Designing a minibinder against an actinomycete NUDIX hydrolase

The most distinctive residue of this site on the NUDIX hydrolase from Actinomycetota was a loop phenylalanine, lying between hydrophobic strand residues and a cluster of charges. Every structure and outcome here was computed, with no binding measurements involved.

Target sequence: MTGAGAGFRVVGTRTLVDEAFLAVERMHLLGPDGRAFERVRVRHPGAVAVVPVDGDDVWLIEQYRAPLERAILEIPAGKLDLPGDDPELAAHRELEEEVGMRTPTLTRLSVIATSAGFSDERIVLYRTGPLEPVPSRPHGIEETTARIVRMSFAEAVAMARSGALEDAKTVVGLLQAAALR

The 66-residue starting binder: NRYAHLRADEFTVDELRNVIQAVAESADDYADDPEKRELYENARALLERLIPLLREQMREDAEEAQ

That phenylalanine was target F21, and both of the binder's first two helices touched it. The binder's N-terminal loop lay along target L16, V17 and E19, while helix 1 ran past target V40, V24 and L22 toward K79. Each candidate carried several swaps, always in the binder, and was compared with the current lead, initially the starting design.

With D29->K and L46->V, engagement with the target was predicted to be severely impaired. No reliable pose emerged, so only the old contacts offered clues. Binder D29 had formed a salt bridge with target K79, which a lysine would presumably repel. Binder L46, in helix 2, had rested against target V17 and F21, and valine has less reach.

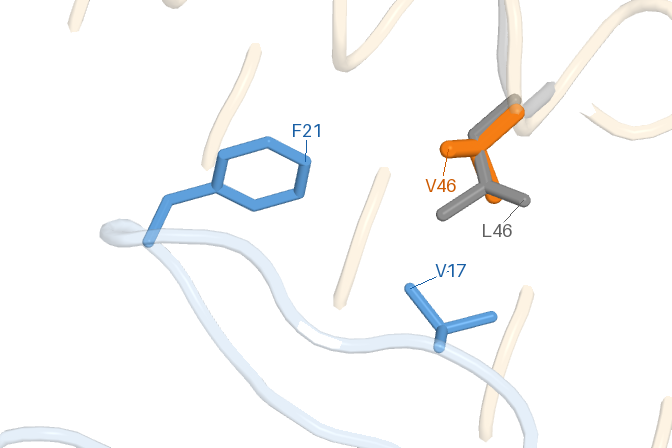
L46->V overlaid on the earlier pose beside target V17 and F21, with the old side chain gray, the new one orange and target residues blue. Here and below, any dashes link polar atoms that lie close in one sampled model; some don't hold up in repeat predictions, and the text doesn't count them.

Set against the current lead, the V19->H and L46->M candidate was computed to bind far worse, and it could not be placed with confidence. Binder V19 had sat against target V24, a greasy spot that may suit a polar ring poorly. Methionine kept position 46 hydrophobic but gave up leucine's branched shape.

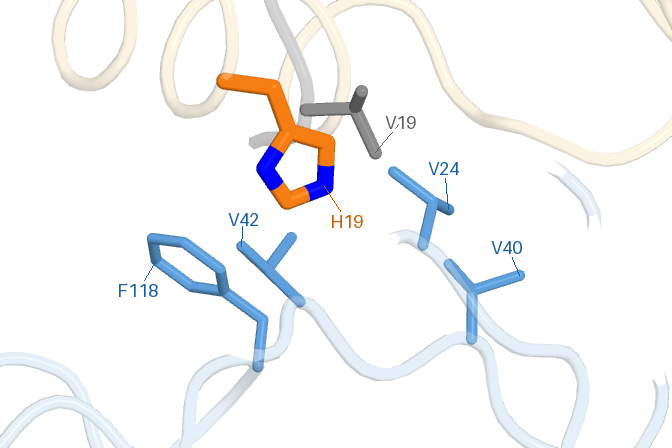
V19->H overlaid on the earlier pose, with target V24, V40, V42 and F118.

The F11->W and D32->M candidate showed much poorer predicted binding. Both were loop positions, with binder F11 lying on target L16 and binder D32 on target I141. The larger replacements may have been hard to accommodate, but without a dependable model of the complex that remained a guess.

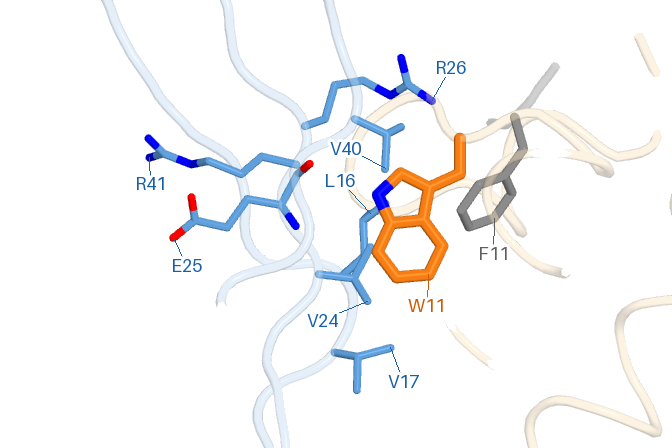
F11->W overlaid on the earlier pose, with target residues including L16, V24, R26 and V40.

When the binder took on A31->V, D32->G and L46->N, its modelled engagement fell sharply, leaving no trustworthy pose. Binder A31 had made no lasting contact, and glycine removed the side chain that had met target I141. Asparagine put a polar amide where leucine had covered target V17 and F21, a plausible cost.

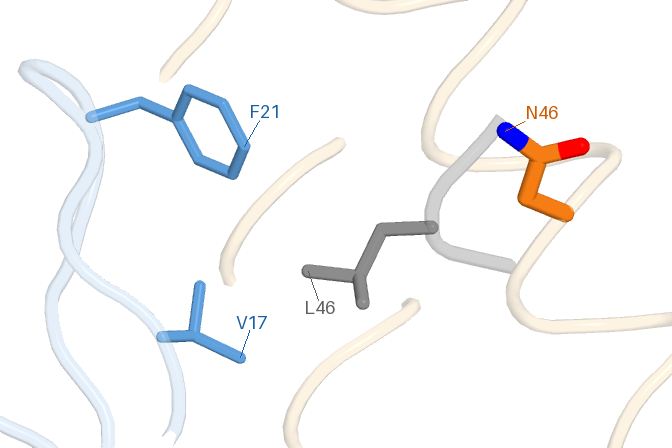
L46->N overlaid on the earlier pose, with target V17 and F21.

Next, E10->K, D29->E and E35->L were compared with the current lead, and predicted binding was far inferior, with the placement unresolved. Binder E10 had paired with target R14 and hydrogen-bonded through its backbone to target R26, so lysine brought positive charge toward arginines. The swap at 29 lengthened the acid facing target K79, while binder E35 had had no steady partner.

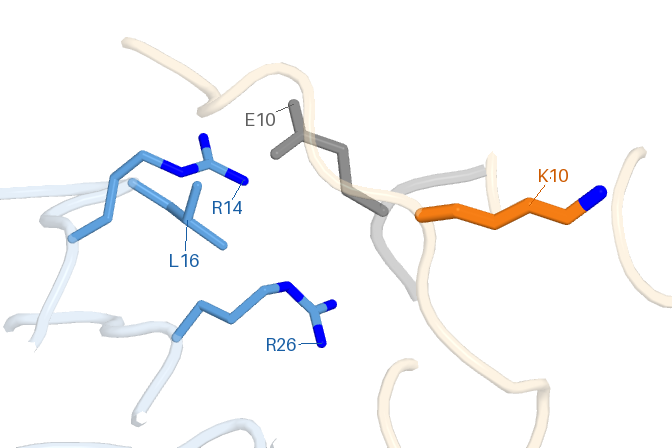
E10->K overlaid on the earlier pose, with target R14, L16 and R26.

The candidate carrying E10->Y, K36->L and L39->I showed much weaker computed binding and no convincing pose. It removed the charges behind the salt bridges from binder E10 to target R14 and from binder K36 to target D81, and either loss could have mattered. Binder L39 had only grazed target A20 and F21.

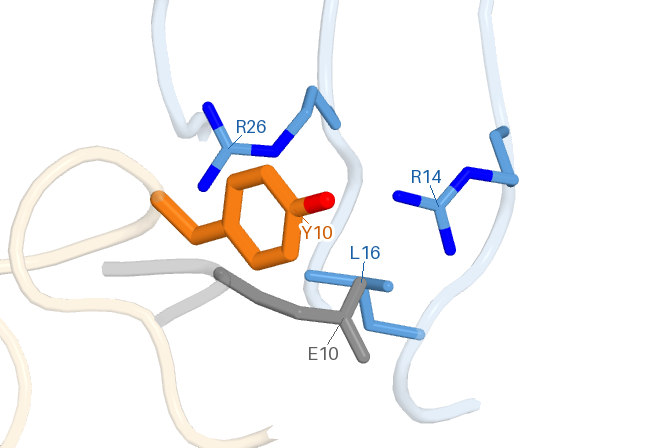
E10->Y overlaid on the earlier pose, with target R14, L16 and R26.

Given E15->R, A31->I and N42->D, the binder was expected to engage far less well, and its position was left uncertain. Binder E15, in helix 1, had formed a salt bridge with target R26, leaned on target V40 and hydrogen-bonded to that valine's backbone. Arginine reversed its charge, a likely problem. Binder A31 had had no regular contact, and binder N42 had just brushed target E19 and F21.

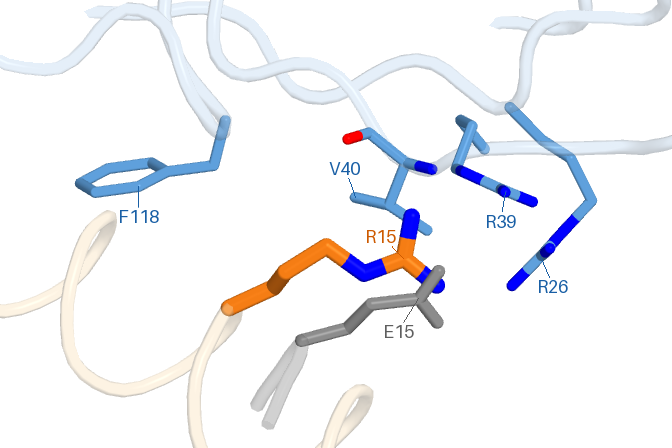
E15->R overlaid on the earlier pose, with target R26, R39, V40 and F118.

Against the current lead, E10->D, A22->S and S26->F gave superior predicted binding. Binder S26 had touched target F21 and hydrogen-bonded to target K79. Phenylalanine lost that bond but spread across target F21, H44, P45 and K79, suggesting that serine had left room unfilled. Binder D10 preserved the links to target R14 and R26, binder S22 made only light contacts, and binder F11 now reached target V40. The ring was the likeliest contributor, though it was never tested alone. This candidate became the current lead.

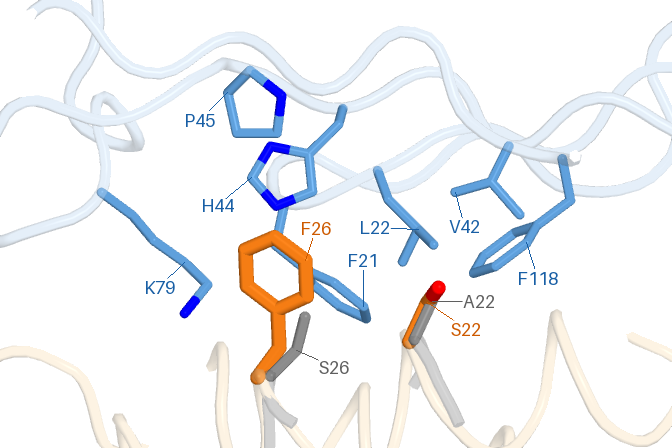
S26->F and A22->S, with target F21, L22, V42, H44, P45, K79 and F118.

The H5->Y and D32->G candidate showed better modelled binding, and both swaps were carried forward. Binder Y5 hydrogen-bonded to the backbone of target L16 as histidine had, while binder G32 left target I141 and only skimmed G140. Binder S22 settled against target V42, but binder F11 lost target V40 and binder E25 came near the like-charged target E121. These contacts did not explain the gain. They did follow an earlier failure with D32->G, which now seemed more attributable to its companions or background.

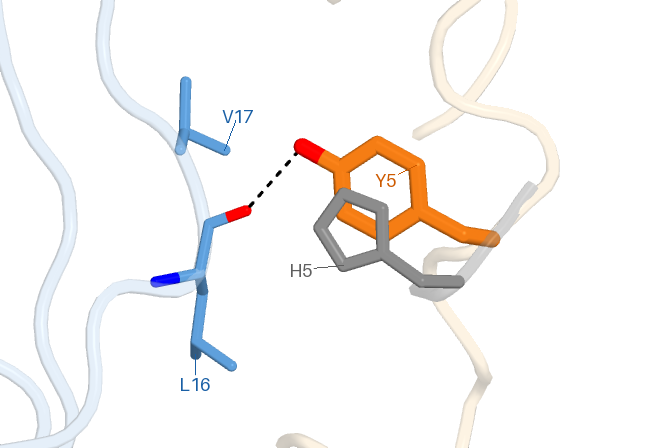
H5->Y, with target L16 and V17.

Once the binder took on N18->V and E35->W, its predicted engagement was impaired. Binder position 18 touched target F118 with either side chain. In the current lead, binder E35 had acquired a salt bridge to target R137, and tryptophan found no stable contact to replace it. That loss, or valine's low helix propensity, may have outweighed the relief of binder E25 no longer sitting near target E121.

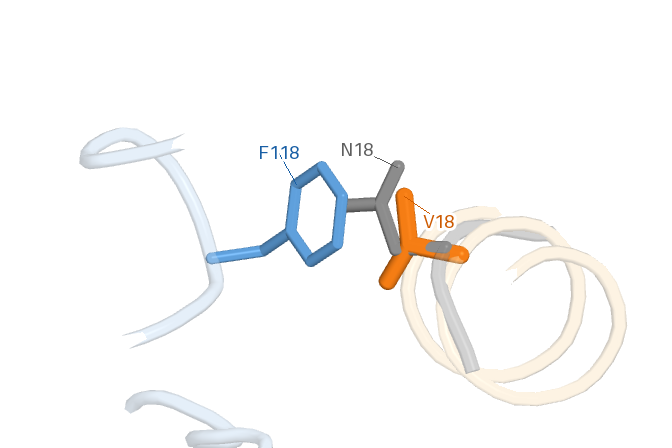
N18->V, with target F118.

Weighed against the current lead, E15->F with D33->E was far inferior in predicted binding and yielded no credible pose. A phenyl ring could not supply the hydrogen bond from binder E15 to the backbone of target V40. Binder D33, which had rested on target H139, also grew longer, so the cause was not isolated.

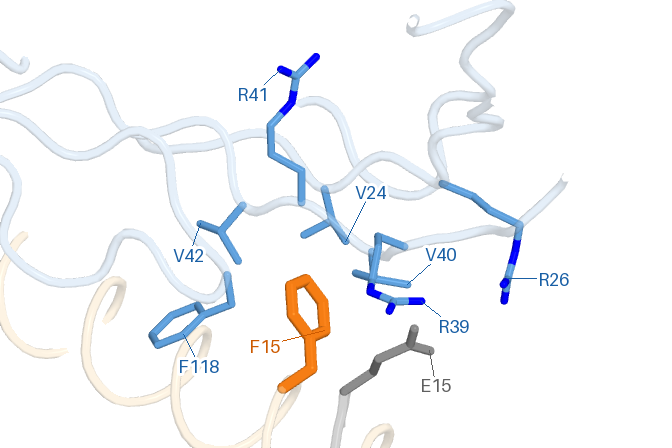
E15->F overlaid on the earlier pose, with target residues including R26, R39, V40 and V42.

The L6->R and Q21->M candidate showed much poorer computed binding. Binder L6 had covered target L16 and V17, whereas arginine held no steady contact. The binder's N-terminal loop found other contacts with target R14, V17 and D18, but binder Y5 lost its hydrogen bond and binder S22 left target V42. Binder M21 made fuller contact with target F118 than glutamine had, evidently not enough to compensate. Leucine had probably helped seat the loop on the strand.

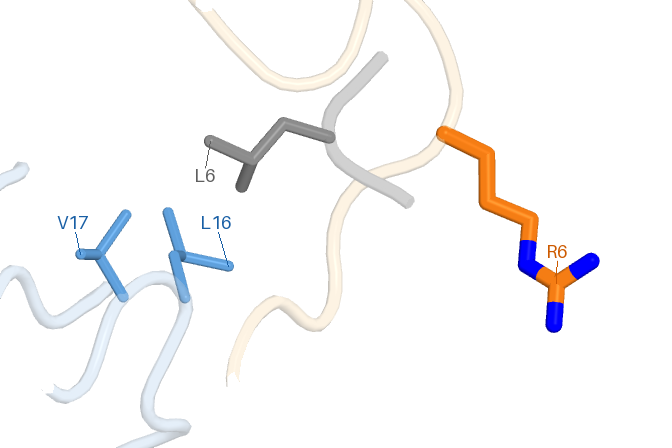
L6->R, with target L16 and V17.

With E15->D and L46->E in the binder, engagement was forecast to drop steeply, and no pose could be trusted. Aspartate kept the charge at 15 but may have been too short to reach the backbone of target V40. Glutamate at 46 put a charge where leucine had met target V17, so either swap could have been responsible.

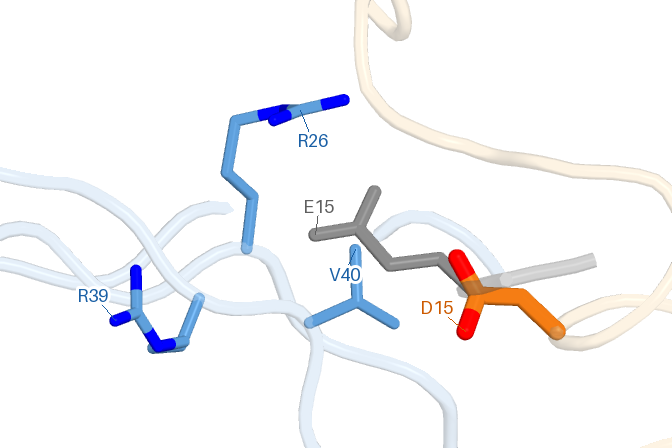
E15->D overlaid on the earlier pose, with target R26, R39 and V40.

The K36->R, L39->H and I51->E candidate was set against the current lead, and its predicted binding was superior. Binder R36 kept the salt bridge to target D81 and also lay against D81 and L82, as its broad guanidinium group allowed, despite nearing target R93. Binder H39 rested on target F21, which leucine had scarcely reached, while position 51 stayed out of contact. Binder N42 also gained target F21, and binder F26 gained target L22. Fuller packing around these target loops plausibly explained the result, and all three swaps entered the current lead.

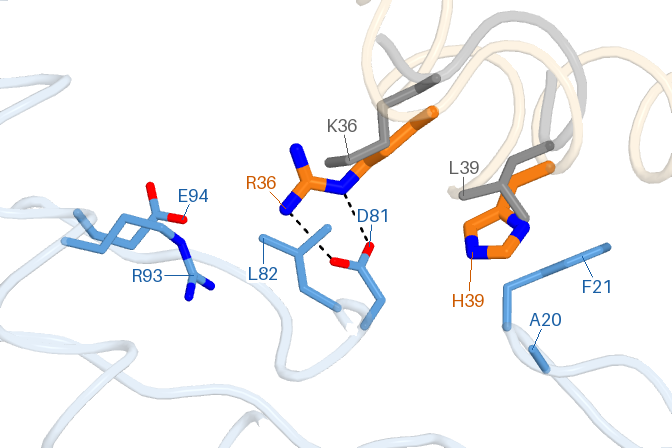
K36->R and L39->H, with target A20, F21, D81, L82, R93 and E94.

The R17->H, E25->D and N42->H candidate showed essentially unchanged predicted binding. Binder D25 formed a salt bridge with target K79, which glutamate had hardly touched. Binder H42 retained the hydrogen bond to target E19 and the contact with F21, and lay closer against E19, while binder position 17 had no partner either way. The additions brought no clear net gain, so the current lead stayed.

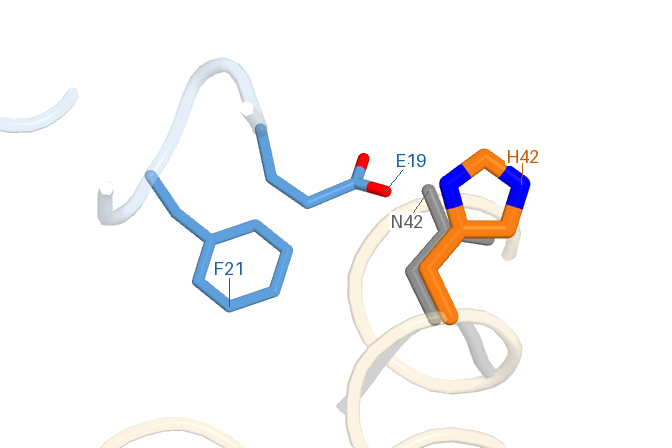
N42->H, with target E19 and F21.

On taking V19->I, F26->W and Y30->F, the binder was expected to keep about the same engagement. Binder I19 reached target V40 as well as V24. Binder W26 kept the phenylalanine's contacts, touched target D81 and hydrogen-bonded to the backbone of target F21. However, binder F30 lacked the hydroxyl that had bonded to target D81, and binder S22 and N42 lost contact with target V42 and F21, respectively. Gains and losses may have cancelled, and the swaps were not kept.

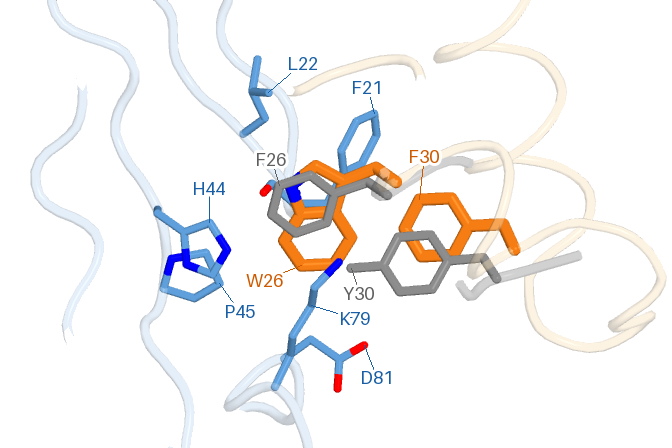
F26->W and Y30->F, with target F21, L22, H44, P45, K79 and D81.

Compared with the current lead, E15->Y, N18->V and E25->W gave far inferior modelled binding. Binder Y15 lay against target R39 and V40 but could not replace the salt bridge that E15 made to target R26 in this lead. Binder V18 still met target F118, and binder W25 found no lasting partner. Binder S22 left target V42, and small gains at target L16 and K79 did not compensate. Every replacement of binder E15 had accompanied a large drop, suggesting that both its charge and its length mattered.

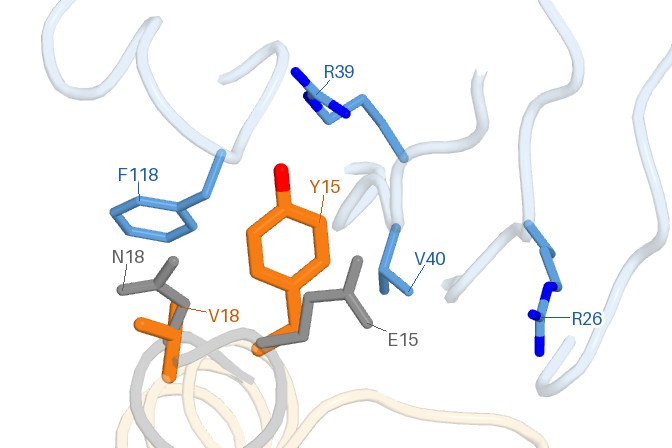
E15->Y and N18->V, with target R26, R39, V40 and F118.

The best design overall combined H5->Y, E10->D, A22->S, S26->F, D32->G, K36->R, L39->H and I51->E. It was predicted to bind far better than the start, with a confidently modelled interface.

Final sequence: NRYAYLRADDFTVDELRNVIQSVAEFADDYAGDPERREHYENARALLERLEPLLREQMREDAEEAQ

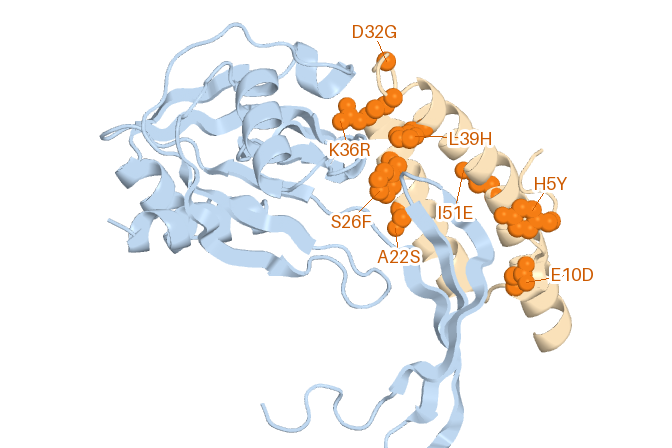
The final complex, with the target pale blue, the binder pale orange and side chains that differ from the start as orange spheres.

Since swaps always came in groups, preferences at single positions remained inferences. The predictions favored surrounding target F21 with binder positions 26, 30, 39, 42 and 43, including a large aromatic at 26 that also reached target H44 and P45. Along the target's L16, V17, L22 and V24, they favored hydrophobic side chains: leucine at binder positions 6 and 46, phenylalanine at 11, valine or isoleucine at 19, and valine at 23.

Around that core, the predictions favored complementary charges: an acid at binder position 10 for target R14, glutamate at 15 for R26, aspartate at 29 for K79, and a base at 36 for D81, with arginine in the best design. Binder R2 and Y3 held target E19 in the final model. The things to avoid were reversing or removing the charges at 10, 15, 29 and 36, putting polar side chains on the hydrophobic strand, and replacing binder E15 or L46, where even conservative swaps appeared only in candidates predicted to bind far worse.